Researcher: How does a nanobody grip a helical surface where greasy side chains lie among charged ones? The target is UPF0237 protein NCTC13149_01812 from Bacillota, possibly one domain of it.

Target: MKAVITIIGKDKPGIVHESTGLLVKYNINIIDITQTILEDFFTMIMIVDISNLGDKFENLINDYDILSKNLSVKIKVMHEDIFNAMHKI

Starting nanobody: QVQLQESGGGLVQPGGSLRLSCAASGSTSNILLIGWYRQVPGKERELVATITRGGNTNFADSARGRFTISRGNAKNTVYLQMNNLKPEDTAVYYCWSINRYDPGGDTWGQGTQVTVSS

Here is the predicted structure of the unmutated complex.
Amino acid sequence: MKAVITIIGKDKPGIVHESTGLLVKYNINIIDITQTILEDFFTMIMIVDISNLGDKFENLINDYDILSKNLSVKIKVMHEDIFNAMHKI
Amino acid sequence: QVQLQESGGGLVQPGGSLRLSCAASGSTSNILLIGWYRQVPGKERELVATITRGGNTNFADSARGRFTISRGNAKNTVYLQMNNLKPEDTAVYYCWSINRYDPGGDTWGQGTQVTVSS
């Protein structure tokens, strides 16, 4: 079971460290990660293993919402069920 | 485990200032985000200010421009400086954190009373 986490915003020190730190709160492993800086814009996509998350997916979303405001970036968390629903269409 | 203890609350007149302190102890290297909430009796707790390990801050609209948050890493202490206090700032102020390896929830202090009254 997987989720996709996207982070986009103005580049600043600590984005990677702090955004990946929330995964450690939940013991979530990163399956794949790609990151680039295009001019002043930071972009990152993480594919993460949420198999052991249980009923805490909403807590993960809420934590990233708070962090996104502190970092002044946009963070989206997408469950694989959303991806599977899009694939059926 | 992380423990949080607030201090610095009290009675102050409108327009006055207070500095709240939050002393963190235990596994403090696990703190990801730390800050302050407040609660008026009969209402839900509301976020006031937060700070990341890297020093990035966020403030509720009610606090922006009047309050500042800072971190003394050597002391594991977080400060909320509250200036130009108003009667509507009267509440119990709680230190709050989210931490590594703690999926079960947030960590809260015991709270400190701030009363703004003439």

Modeller: It has to cover the nonpolar patches while accommodating the charges beside them. Every structure and outcome here is computed, not measured. Numbering is sequential along each chain, with no antibody scheme.

Researcher: The first trial is L32→F in CDR1, where leucine rests against target G21 and L22. Does the variant retain less affinity than the baseline, our best design so far?

Modeller: Yes, less is predicted, so leucine stays. Phenylalanine also reaches target E18 and L67, but its rigid ring may fit poorly against the helix.

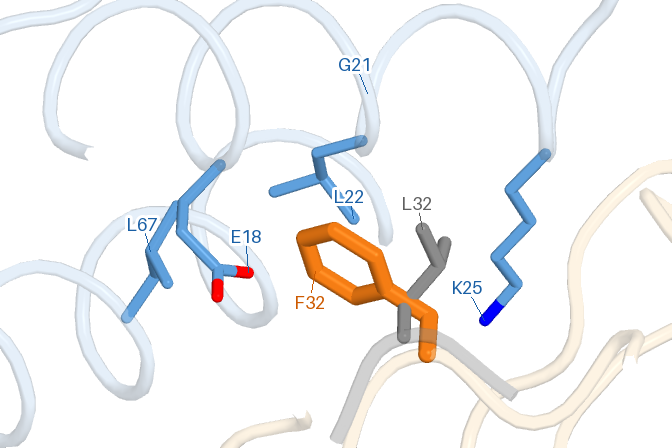
L32→F beside target G21, L22 and L67, with the old side chain gray, the new one orange and target residues blue. In every panel, a dashed line is a polar contact in that particular model; some don't hold up in repeat predictions, and the text doesn't count them.

Researcher: P103→D replaces a CDR3 proline lying against target Y26 and K56. Beneficial, detrimental or neutral?

Modeller: Beneficial in the prediction, and it becomes the baseline. Aspartate gains a salt bridge and a backbone hydrogen bond with target K56, while binder D103 and G104 both bond backbone to backbone with target K25. Removing proline frees an amide hydrogen and probably lets the loop settle.

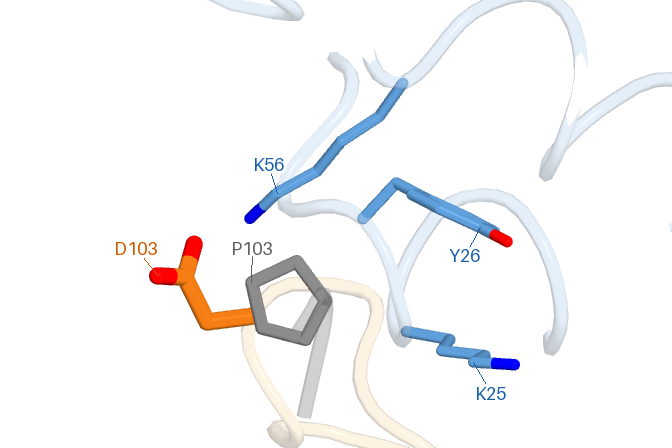
P103→D with target K25, Y26 and K56.

Researcher: Does binding survive N58→E + W96→Y intact? The CDR2 asparagine contacts target K69 and N70, and the CDR3 tryptophan covers target I66.

Modeller: No, predicted binding weakens greatly, and the pair is dropped. No reliable pose emerges, so contacts cannot tell us why.

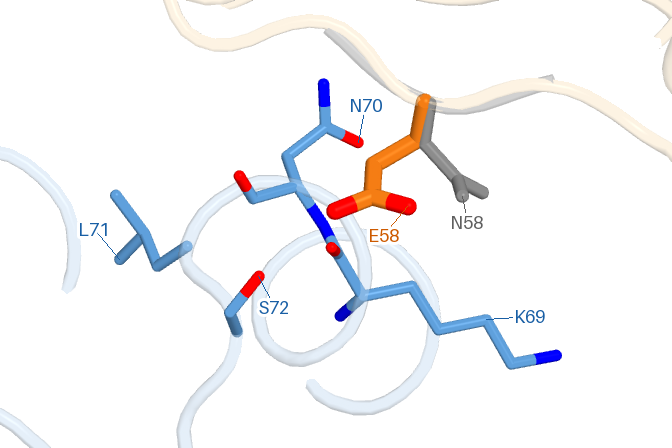
N58→E near target K69 and N70, laid onto the earlier design's pose.

Researcher: Now L32→F on the baseline carrying D103, with leucine still against target G21 and L22. Is less affinity retained?

Modeller: Yes, far less is predicted, and leucine remains. The ring again adds target E18 and L67, so touching more residues need not mean fitting better.

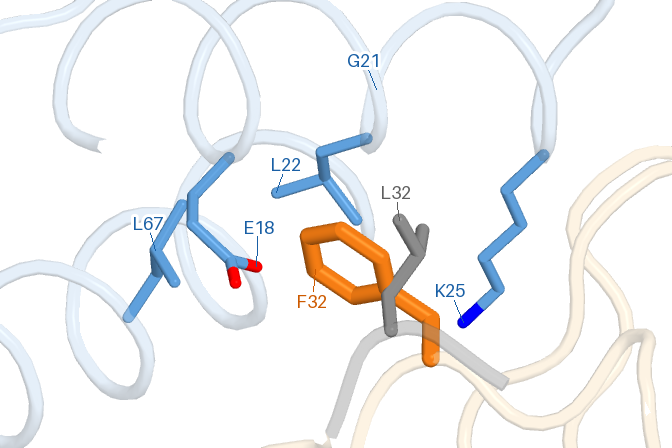
L32→F with target E18, G21, L22 and L67.

Researcher: How would you label T57→I + N99→K? These CDR2 and CDR3 residues only graze target N70 and K25, respectively.

Modeller: Strongly detrimental, as modelled, and discarded. Both remain peripheral, and binder T52 gains a hydrogen bond to target E18. However, binder D103 and G104 lose their backbone bonds to target K25, and binder L47 leaves target I66. The pair may disturb the loops indirectly.

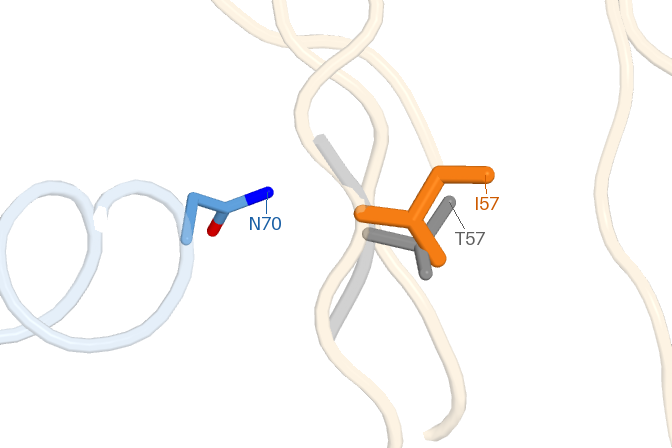
T57→I beside target N70.

Researcher: In CDR3, R100 touches target V24, while D106 forms a salt bridge with target K25 near the like-charged D63. Does binding withstand R100→L + D106→Q?

Modeller: No, it is predicted to fall sharply, so neither is kept. Leucine contacts target G21 and V24, but glutamine finds no lasting partner, and binder G104 loses its backbone bond. The missing salt bridge is a plausible cause, though it isn't isolated.

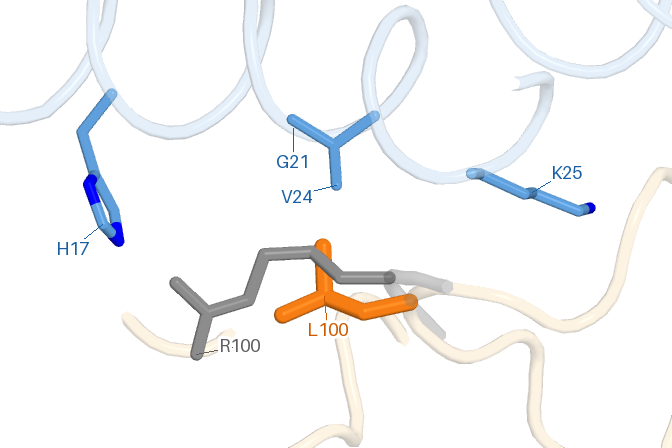
R100→L with target H17, G21 and V24.

Researcher: Next is G54→E + N56→H in CDR2. Glycine scarcely meets target E18, and asparagine has a backbone hydrogen bond with target N70. Does this retain less affinity?

Modeller: No, it is predicted to hold more, and both join the baseline. Histidine keeps that bond, lies against target K12 and L71, and hydrogen-bonds to the backbone of target P13. Glutamate touches P13 too, though it approaches E18's negative charge. Broader coverage probably helps, but the credit cannot be divided.

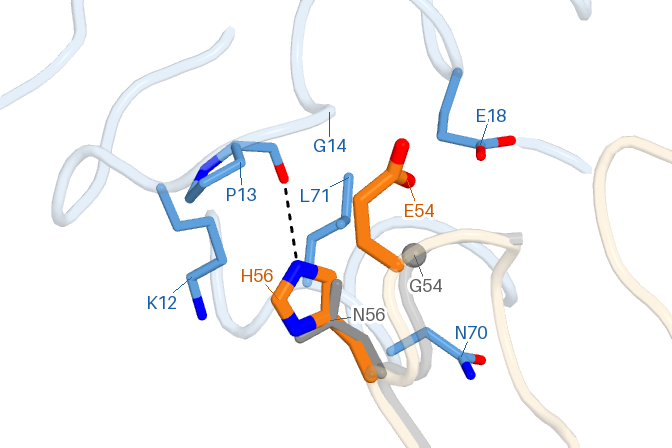
G54→E + N56→H with target K12, P13, E18, N70 and L71.

Researcher: Which label fits L32→I + R53→S? Leucine sits on target G21 and L22, and the CDR2 arginine on target H17.

Modeller: Beneficial by prediction, giving a new baseline. Isoleucine extends its packing to target E18, and serine hydrogen-bonds to the same residue. Binder R100 now engages target H17, perhaps using room the other arginine vacates, while binder E54 leaves target P13.

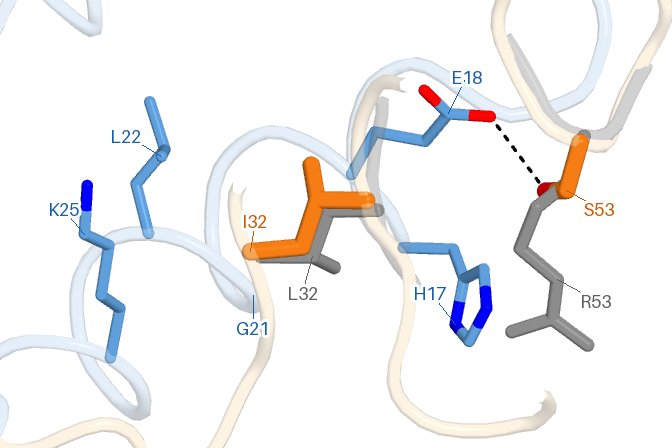
L32→I + R53→S with target H17, E18, G21 and L22.

Researcher: CDR1's L33 contacts target I66, L67 and N70. Does binding survive L33→A?

Modeller: Yes, predicted binding is about the same, and the baseline stands. Alanine makes no steady contact, but binder T52 and E54 gain hydrogen bonds to target E18, which may compensate.

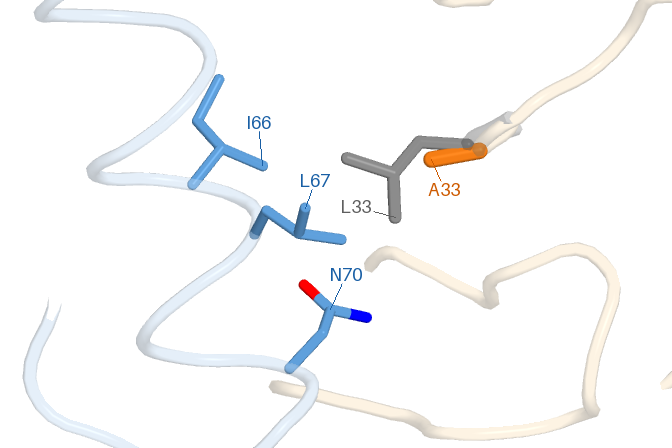
L33→A with target I66, L67 and N70.

Researcher: Take L33→F + W96→F, where leucine has those same partners and tryptophan covers target I66. Is affinity lower?

Modeller: Yes, far lower in the model, so both are dropped. Binder F33 keeps target I66 and L67 but loses N70, F96 has no stable contact, and binder G105 loses a backbone bond to target K25. Crowding at 33 or the smaller ring at 96 could be responsible.

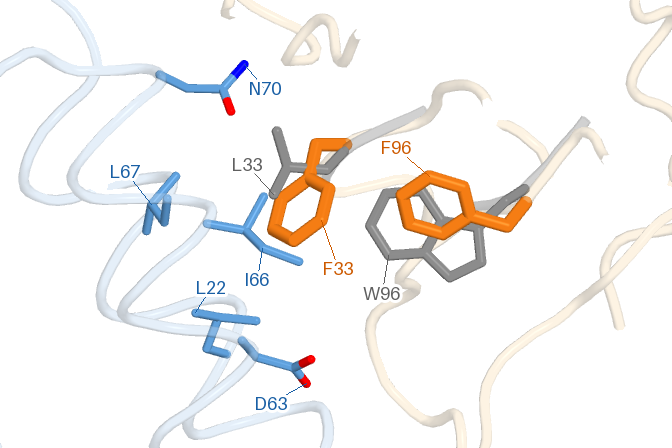
L33→F + W96→F with target I66, L67 and N70.

Researcher: What label does R100→E + G104→M earn? Arginine hydrogen-bonds to target H17 and lies across G21 and V24, while glycine bonds to the backbone of target K25.

Modeller: Severely detrimental, computationally, and not kept. Glutamate retains target G21 and V24 but loses H17. Methionine makes no steady contact, and binder G105 also releases target K25. The loop may need glycine's flexibility, arginine's reach, or both.

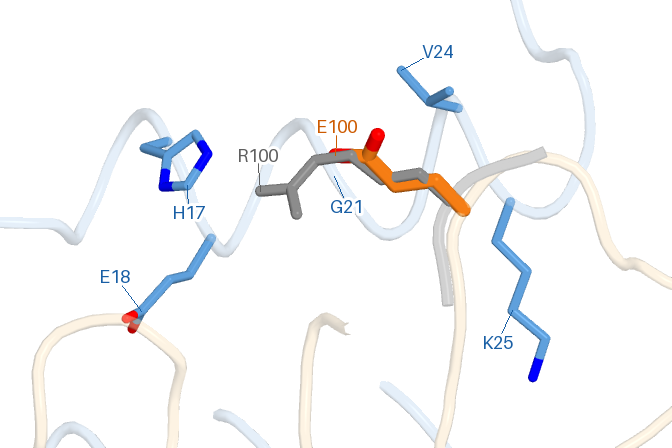
R100→E with target H17, G21 and V24.

Researcher: Does binding come through T52→H + I98→L intact? The CDR2 threonine touches target N70, and the CDR3 isoleucine lies against target K25 and D63.

Modeller: No, a steep decline is predicted, and the baseline holds. The variant has no trustworthy pose. Both replacements remove beta-branched side chains, but the cause remains unresolved.

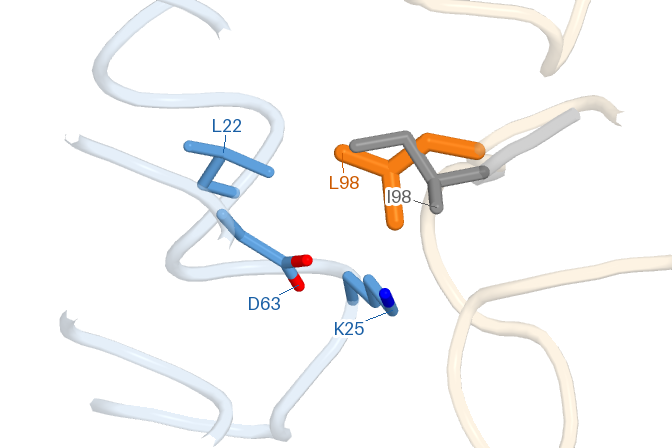
I98→L near target K25 and D63, laid onto the earlier design's pose.

Researcher: I32→L alone replaces the isoleucine on target E18, G21 and L22. Does it retain less affinity?

Modeller: Yes, less is expected, so isoleucine stays. Leucine loses target E18, binder L33 loses target L67, and binder R100 loses some contact with target H17. This isolates a benefit of isoleucine. Since phenylalanine also reaches E18, shape probably matters more than that contact itself.

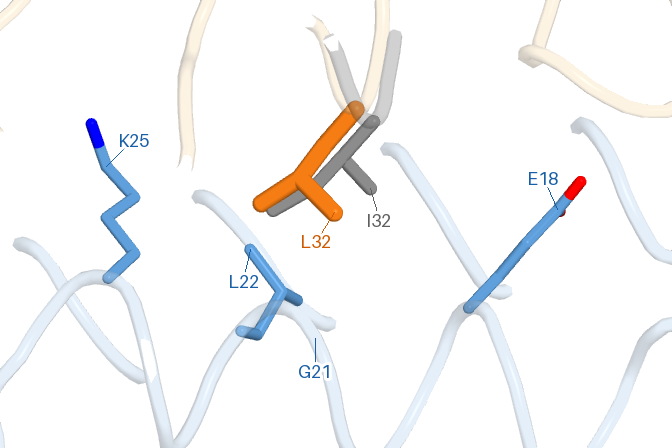
I32→L with target E18, G21 and L22.

Researcher: D102→R replaces a CDR3 aspartate that only brushes target K25. Your label?

Modeller: Highly detrimental in the prediction, and discarded. No dependable pose is found. Repulsion from target K25 and K56 is plausible, but there are no contacts to confirm it.

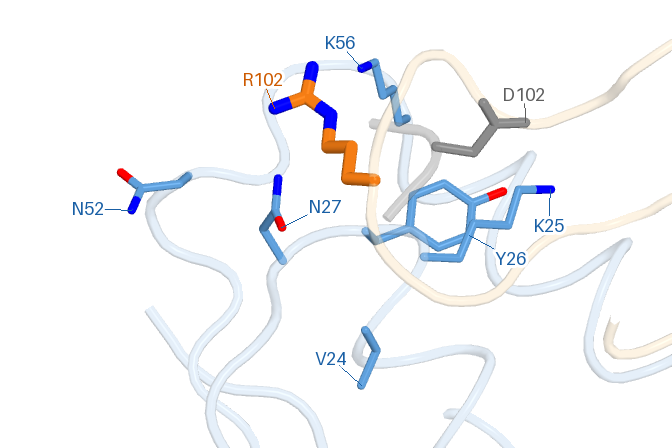
D102→R near target K25 and K56, laid onto the earlier design's pose.

Researcher: Does binding survive N58→E by itself, with asparagine against target K69 and N70?

Modeller: No, modelled binding weakens, and asparagine stays. Glutamate touches the same residues without forming a salt bridge to K69, while binder E54 nears the like-charged target E18. The added charge may cost desolvation without gaining a partner.

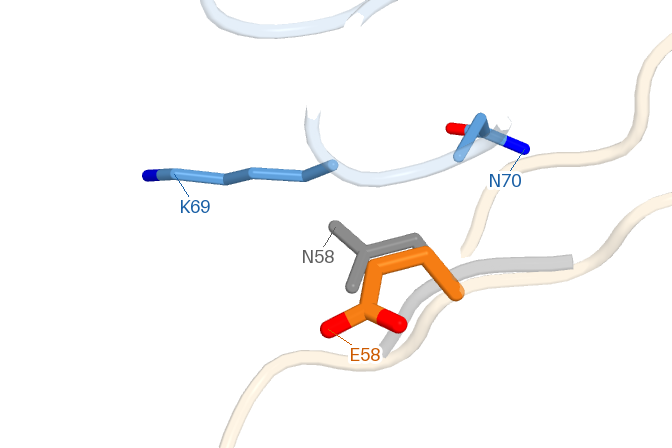
N58→E with target K69 and N70.

Researcher: Consider T52→S + R100→S. Threonine touches target N70, and arginine spans target H17, G21 and V24. Is less affinity retained?

Modeller: Yes, less is predicted, so neither is adopted. Binder S52 trades target N70 for a hydrogen bond to E18, S100 keeps only target V24, and binder L33 leaves target I66. The shorter side chains probably sacrifice too much coverage.

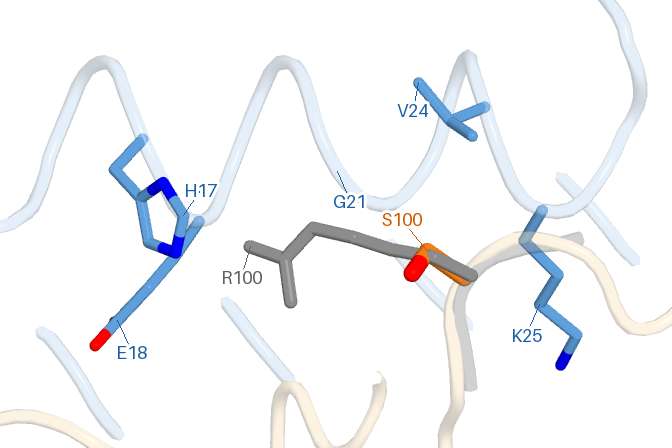
R100→S with target H17, G21 and V24.

Researcher: Which design is best overall?

Modeller: The one carrying L32→I + R53→S + G54→E + N56→H + P103→D. It has a confident modelled interface and is predicted to bind far better than the start.

Final nanobody: QVQLQESGGGLVQPGGSLRLSCAASGSTSNIILIGWYRQVPGKERELVATITSEGHTNFADSARGRFTISRGNAKNTVYLQMNNLKPEDTAVYYCWSINRYDDGGDTWGQGTQVTVSS

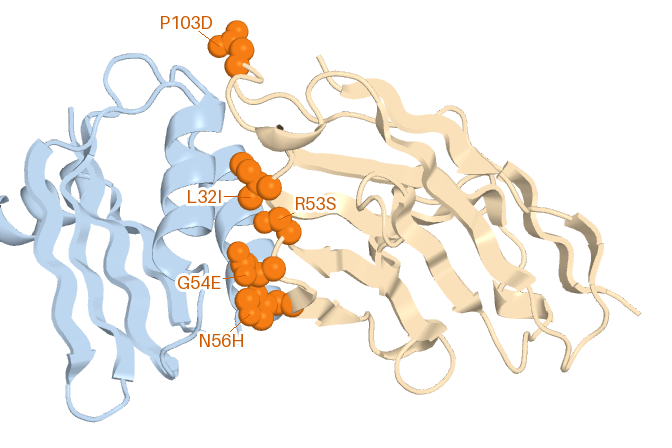
The final complex, with the target pale blue, the binder pale orange and side chains that differ from the start as orange spheres.

Researcher: What does this target want from a binder?

Modeller: The predictions favor isoleucine at binder position 32, against target G21 and L22, and aspartate at 103, with CDR3 backbone bonds to target K25 and K56. They also favor keeping binder R100 across target H17 and V24, W96 on target I66, flexible G104, and D106 paired with target K25, although those are only replaced in pairs. In CDR2, the favored design uses polar side chains: S53 for target E18, and T50, H56 and neutral N58 around target N70. Binder position 33 tolerates alanine. The predictions argue against phenylalanine at 32, glutamate at 58, arginine at 102, and replacements that loosen CDR3's backbone hold on target K25.